# Reading mutations at a nanobody interface with an addiction module antidote protein

The starting design is a 115-residue nanobody that lies against a mostly helical surface of an addiction module antidote protein from Gammaproteobacteria. Every structure and binding outcome here comes from a computational prediction, not a measurement.

Target sequence: MTKVNAKRVNEITGDYEAWLISHLKNKKAALAHLQVALDEYQQDGDREAFMLSLRHVAIAQGGIAHLANETHLNRENLYRLLSGKGNPTLETLTTILRGMGMRIKLAVA

Starting nanobody: QLQLVESGGGLVQAGGSMRLSCAASRNIIGFMMGWHRQAPGKQRELVAKIYEDDKSYADSVKGRFTISRDNTKNTVYLQMNSLKVEDTAVYYCAAIRYTSFDTYWGQGTQVTVSS

Predicted structure:
Amino acid sequence: MTKVNAKRVNEITGDYEAWLISHLKNKKAALAHLQVALDEYQQDGDREAFMLSLRHVAIAQGGIAHLANETHLNRENLYRLLSGKGNPTLETLTTILRGMGMRIKLAVA
Amino acid sequence: QLQLVESGGGLVQAGGSMRLSCAASRNIIGFMMGWHRQAPGKQRELVAKIYEDDKSYADSVKGRFTISRDNTKNTVYLQMNSLKVEDTAVYYCAAIRYTSFDTYWGQGTQVTVSS
């Protein structure tokens, strides 16, 4: 297999990321995306992966600044939280989801 | 991790058809999948990508190539019709996990289109 260098890999993954964000502008797609991300988080505990997915949906659904306005959350804190390393409280997570028109439901495992 | 194995390449005459398969070692739910190709002396370029029901194609292959996926078989396909000499390349399957952007590549399959 011919290896692709790191710079070219970053360009390719950037193209996919932009395409993903465009896809997530559709609310049903965004919901399905977060559901898969949450299911994976419950399996592997990878909070950063879940927070990245939440950031992508926030960007696609109007932007992080828009979400801060909708939720009355501090804009700088929301950007930091959604950087992929955030660990939101339950209150903050539910506030973010409600700002996106979503809510948490439980299902039998 | 995720392993990808391409198959279906070979020699075909211009105007012909060929179907590539990419078998994944696990389910591909949660991945964006794509086909890329690299001709001798050229950079690897996107051919087609698929996420859920959304598909995107390079301009050079629109109308001739179709990407599809079968999640029950953990397999992605590239149907190539009306092949041209310019389509000659090694074709690589790519998988990008959308929750981490971990990226996986297959080893490639050679497609050679003769005039």
């Amino acid at each position: 297999m011919t290896k692709v260098n790191a710079k070219r890999v970053n360009e390719i993954t950037g193209d996919y990321e932009a395409w993903l964000i465009s896809h997530l502008k559709n609310k049903k797609a965004a919901l399905a995306h977060l559901q898969v991300a949450l299911d994976e988080y419950q399996q592997d505990g990878d909070r950063e992966a879940f927070m990245l997915s939440l950031r992508h949906v926030a960007i696609a659904q109007g932007g992080i600044a828009h979400l801060a306005n909708e939720t009355h959350l501090n804009r700088e804190n929301l950007y930091r939280l959604l950087s992929g390393k955030g660990n939101p409280t339950l209150e903050t997570l539910t506030t973010i989801l409600r700002g996106m028109g979503m809510r948490i439901k439980l299902a039998v495992a | 991790q995720l392993q990808l194995v391409e198959s279906g390449g070979g020699l075909v005459q211009a105007g012909g058809s060929m179907r590539l398969s990419c078998a994944a070692s696990r389910n591909i739910i949660g991945f964006m999948m794509g086909w890329h190709r690299q001709a001798p002396g050229k950079q690897r370029e996107l051919v087609a990508k698929i996420y859920e029901d959304d598909k995107s194609y390079a301009d050079s292959v629109k109308g001739r190539f179709t990407i599809s996926r079968d999640n029950t078989k953990n397999t992605v396909y590239l149907q190539m019709n009306s092949l041209k000499v310019e389509d000659t390349a090694v074709y690589y399957c790519a998988a990008i996990r959308y929750t981490s952007f971990d990226t996986y590549w297959g080893q490639g399959t050679q497609v050679t289109v003769s005039s």

Numbering runs sequentially along each chain, with no antibody scheme applied. The target presents a hydrophobic patch at Y16, W19 and L20, covered by binder M32 in CDR1 and K49 and Y51 in CDR2. In the binder's CDR3, I96 meets target Y16, R97 forms salt bridges with target E40 and D44, Y98 lies against target H33 and V36, and F101 reaches target E17, L20 and H56. The framework takes part too, with its H36 hydrogen bonding to target Y16.

## Round 1: K49T and I50M

Together, K49T and I50M in CDR2 are expected to reduce affinity, so the start remains the baseline. T49 still touches target Y16 and W19, and position 50 only grazes W19 either way. Farther off, binder R97 loses its salt bridge to target D44. Threonine may cover the aromatic rings less well than a long, cationic lysine, though the pair cannot be separated.

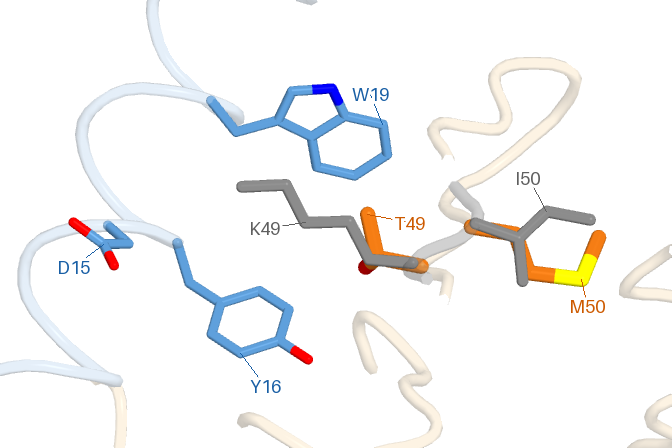
K49T and I50M near target D15, Y16 and W19, with old side chains in gray, new ones in orange and target residues in blue. The close-ups each come from a single predicted structure, whose polar contacts are dashed; a bond that most other predictions lack is treated as absent in the text.

## Round 2: K49D and E52Y

With K49D and E52Y in CDR2, the nanobody is far less likely to bind, by the model, and both are dropped. K49 lies against target Y16 and W19 in the baseline, while binder E52 skims target H23. The mutant has no reliable placement to inspect. One plausible cost is putting a short carboxylate beside electron-rich ring faces.

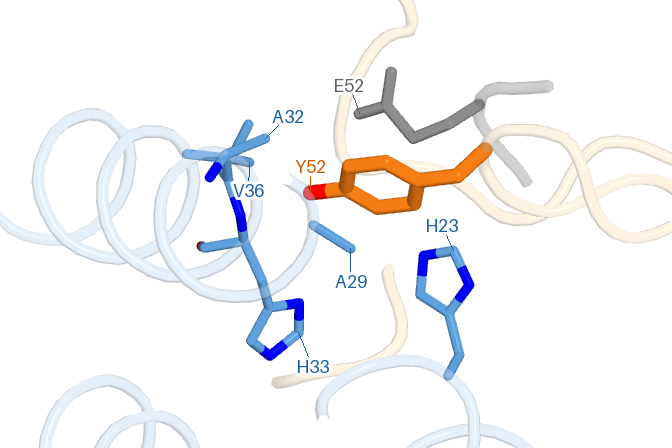
E52Y with target H23, A29, A32, H33 and V36.

## Round 3: K49Y and T103F

K49Y in CDR2 plus T103F in CDR3 is expected to reduce affinity sharply, leaving the baseline unchanged. Rings replace the lysine at target Y16 and W19 and the threonine at target T13. Either could crowd the helix, but the predicted complex is too uncertain to show new contacts.

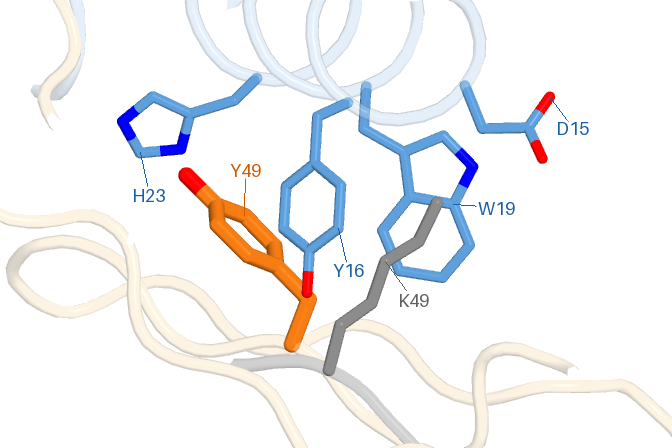
K49Y beside target D15, Y16, W19 and H23.

## Round 4: D54N and I96T

Combining D54N in CDR2 with I96T in CDR3 makes binding much less likely, by the model, so neither is kept. In the baseline, D54 touches target W19 and hydrogen bonds to target H23, and I96 rests on target Y16. The mutations remove a charge and make a hydrophobic contact more polar. Without a dependable mutant structure, either remains a possible cause.

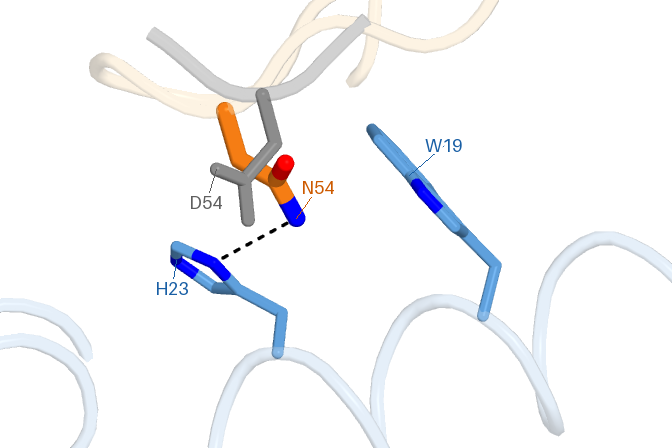
D54N next to target W19 and H23.

## Round 5: S56D and F101V

S56D in CDR2 and F101V in CDR3 are expected to enhance affinity greatly, and this variant becomes the baseline. D56 touches target W19, as the serine does. V101 gives up the phenylalanine's contacts with target E17, L20 and H56 and only brushes target L52.

The gains appear elsewhere: binder R26 forms a salt bridge with target E40, and binder Y98 reaches target A49 and S53. Removing a bulky ring may let CDR3 settle better, but S56D could share the credit.

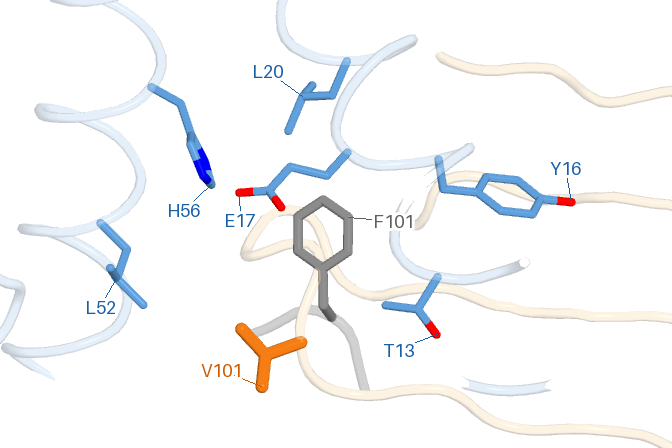
F101V among target T13, Y16, E17, L20, L52 and H56.

## Round 6: K55T and I96V

Adding K55T in CDR2 and I96V in CDR3 makes the design more likely to bind, by the model, and both carry forward. Position 55 stays at the fringe of target W19, while V96 keeps the contact with target Y16 using one carbon less. Some contacts disappear, including a hydrogen bond from binder T103 to target T13, so the contacts do not explain the gain.

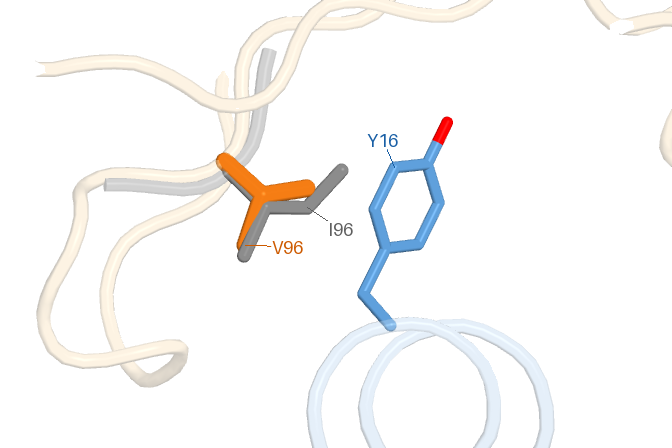
I96V beside target Y16.

## Round 7: V96M

On its own, V96M is expected to reduce affinity, and valine stays. Methionine reaches beyond target Y16 to T13 and E17. Around it, binder R97 trades a salt bridge with target D46 for one with E40, and binder S100 loses target E17. The longer side chain probably disturbs how the loop sits, even though it touches more of the target.

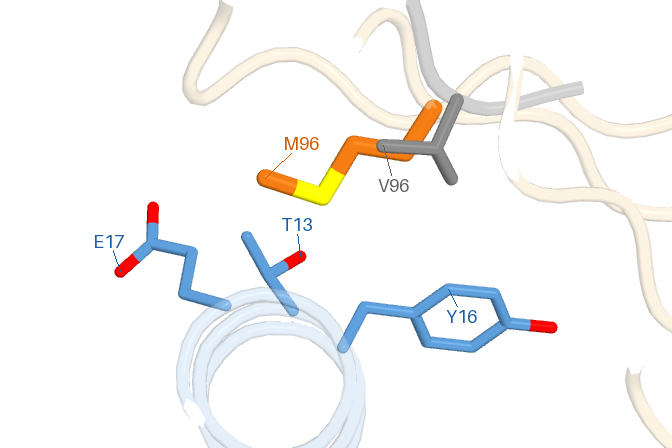
V96M with target T13, Y16 and E17.

## Round 8: Y98A

The CDR3 mutation Y98A is expected to enhance affinity and joins the baseline. The tyrosine contacts target H33, A37, E40, A49 and S53, whereas alanine only skims target L20 and H33.

The nanobody shifts its position. Binder H36 and R44 gain contact with target I12, and binder R97 takes over from R26 in pairing with target E40, while binder Y51 lets go of target H33. A reasonable inference is that the ring, for all its contacts, holds the binder away from a better overall fit.

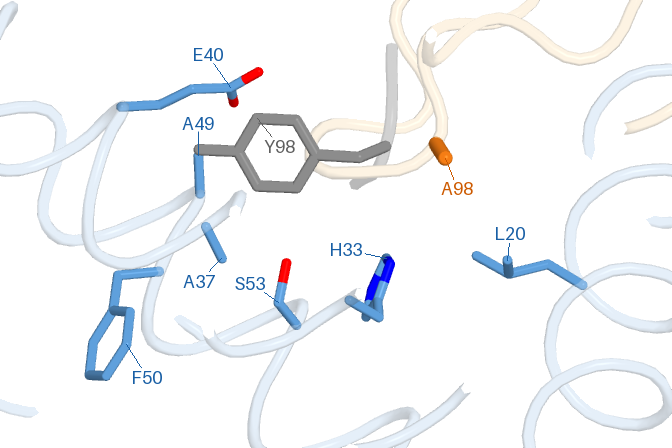
Y98A amid target L20, H33, A37, E40, A49, F50 and S53.

## Round 9: A94D and R97H

A94D with R97H, both in CDR3, leaves the design far less likely to bind, by the model, and the baseline stands. Where alanine hardly reaches target Y16, D94 hydrogen bonds to it and touches target I12, but binder H36 loses its own hydrogen bond to Y16. H97 replaces the salt bridge to target E40 with a hydrogen bond. A carboxylate in hydrophobic surroundings and a lost charge pair could both be costly.

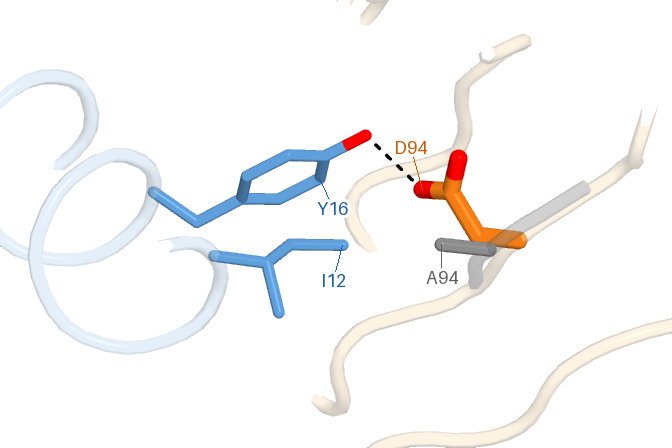
A94D near target I12 and Y16.

## Round 10: Y51E and E52Y

Swapping neighbors in CDR2 through Y51E and E52Y is expected to reduce affinity severely, so the swap is discarded. Y51 spans target W19, L20 and H23, but E51 retains only W19. Binder E52 hydrogen bonds to target H23 in this baseline, and Y52 finds no stable partner. The order seems to matter, with the ring on the hydrophobic patch and the acid at the histidine.

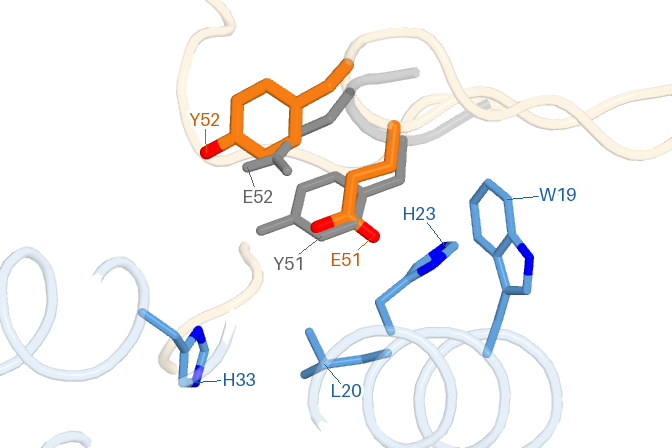
Y51E and E52Y with target W19, L20, H23 and H33.

## Round 11: R97K

R97K in CDR3 leaves predicted affinity essentially unchanged, and the baseline keeps arginine. Lysine preserves the salt bridge to target E40, which suggests that a positive charge on a long side chain matters more here than arginine's particular shape.

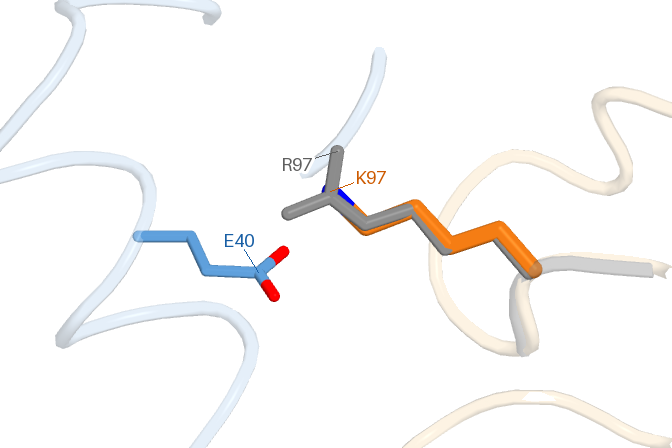
R97K beside target E40.

## Round 12: V96Y

With V96Y in CDR3, binding is far less likely, by the model, so valine is retained. The tyrosine keeps target Y16 and adds T13, but binder H36 no longer rests against Y16, and binder V101 loses its baseline contact with target E17. Read alongside V96M, this suggests a tight space where extra bulk displaces useful neighbors.

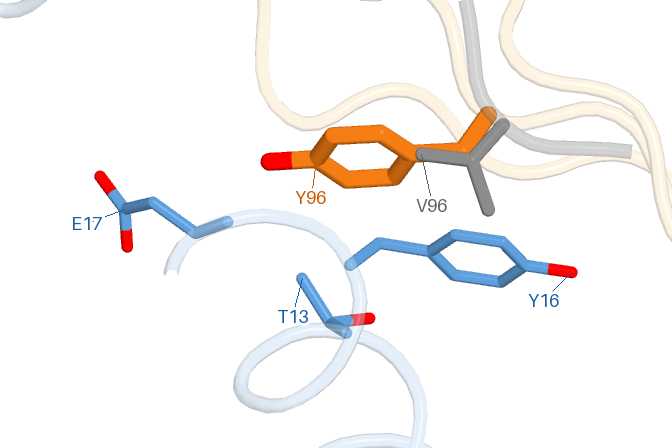
V96Y against target T13, Y16 and E17.

## Round 13: M32L and K49M

M32L in CDR1 and K49M in CDR2 are expected to reduce affinity by a wide margin, and neither carries forward. L32 still meets target Y16, W19 and L20, and M49 still meets Y16 and W19. Binder E52 loses some contact with target H23, but that hardly explains so large a drop. Lysine's charge may help near the rings, or branched leucine may fit less well than flexible methionine.

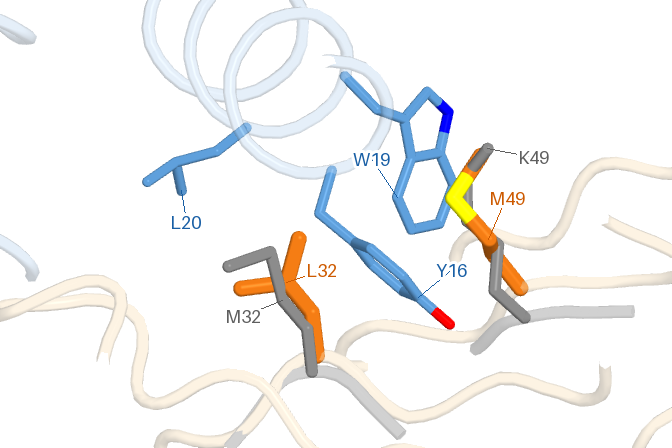
M32L and K49M with target Y16, W19 and L20.

## Round 14: R97Y and A98L

The CDR3 pair R97Y and A98L makes the nanobody much less likely to bind, by the model, and is set aside. Y97 touches target E40 but cannot form a salt bridge, and L98 leans on target H33, which alanine only grazes. Binder R26 picks up E40, while binder T99 loses its hydrogen bond to it. Both the lost charge and the restored bulk are plausible causes.

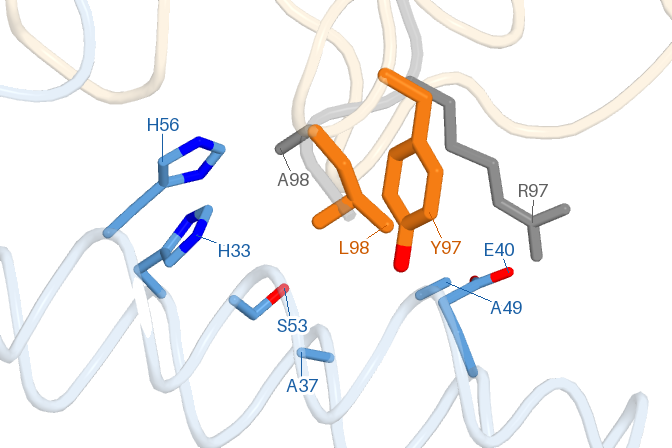
R97Y and A98L, with the old binder overlaid on the new pose, near target H33, A37, E40, A49, S53 and H56.

## Round 15: G34I

G34I in CDR1 is expected to reduce affinity strongly, so glycine stays. The glycine sits just within reach of target Y16, whereas isoleucine contacts target I12 and the binder moves. Binder H36 loses both its packing and its hydrogen bond with Y16, and new hydrogen bonds form to the target backbone at I12 and T13. There appears to be no room for a large side chain in the baseline arrangement.

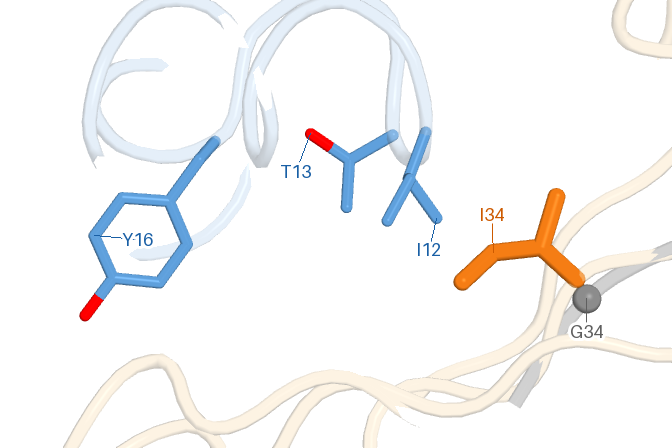
G34I near target I12, T13 and Y16.

## Round 16: R97G and V101A

After R97G and V101A in CDR3, the design is far less likely to bind, by the model, and the baseline holds. The mutations remove the side chain that pairs with target E40 and trim the one touching target E17. No trustworthy complex emerges, so lost charge, lost packing and a floppier loop are only candidate explanations.

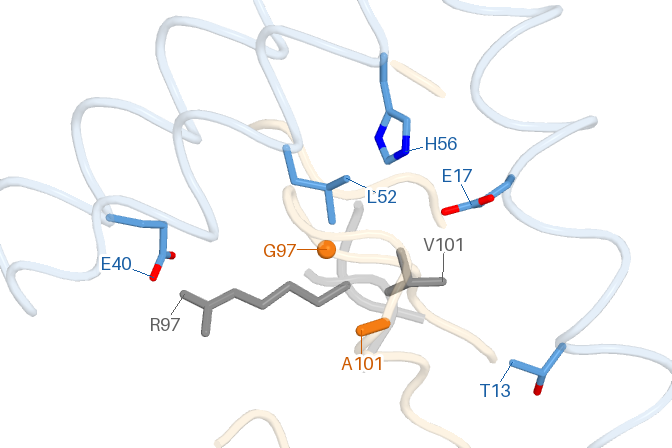
R97G and V101A with target T13, E17, E40, L52 and H56.

## The best design and what the target wants

The top-ranked variant is the baseline from round 8, carrying K55T, S56D, I96V, Y98A and F101V. Its interface is predicted with confidence, and it is far more likely to bind than the start, by the model.

Final sequence: QLQLVESGGGLVQAGGSMRLSCAASRNIIGFMMGWHRQAPGKQRELVAKIYEDDTDYADSVKGRFTISRDNTKNTVYLQMNSLKVEDTAVYYCAAVRATSVDTYWGQGTQVTVSS

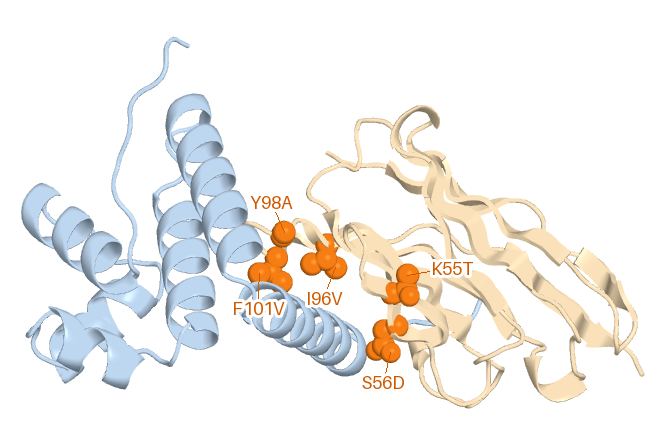
The whole final complex, with the target in pale blue, the binder in pale orange and side chains that differ from the start as orange spheres.

The predictions favor covering target Y16, W19 and L20 with the binder's flexible M32, long cationic K49 and aromatic Y51, although those positions are varied only in paired mutations. Polar contacts surround this patch: binder H36 hydrogen bonds to target Y16, binder E52 and D54 to target H23, and binder T103 to target T13. Framework R44 and W105 cover target I12.

In CDR3, the predictions favor arginine or lysine at 97 to pair with target E40, which binder T99 also hydrogen bonds. Compact side chains do best around that charge, with valine at 96 and 101 and alanine at 98. Of the retained mutations, only Y98A is tested alone.

The clearest things to avoid in the binder are bulky side chains at 34, 96 and 98, even when they add contacts. The paired mutations also argue against acids at 49, 51 or 94, and against giving up the positive charge at 49 or 97.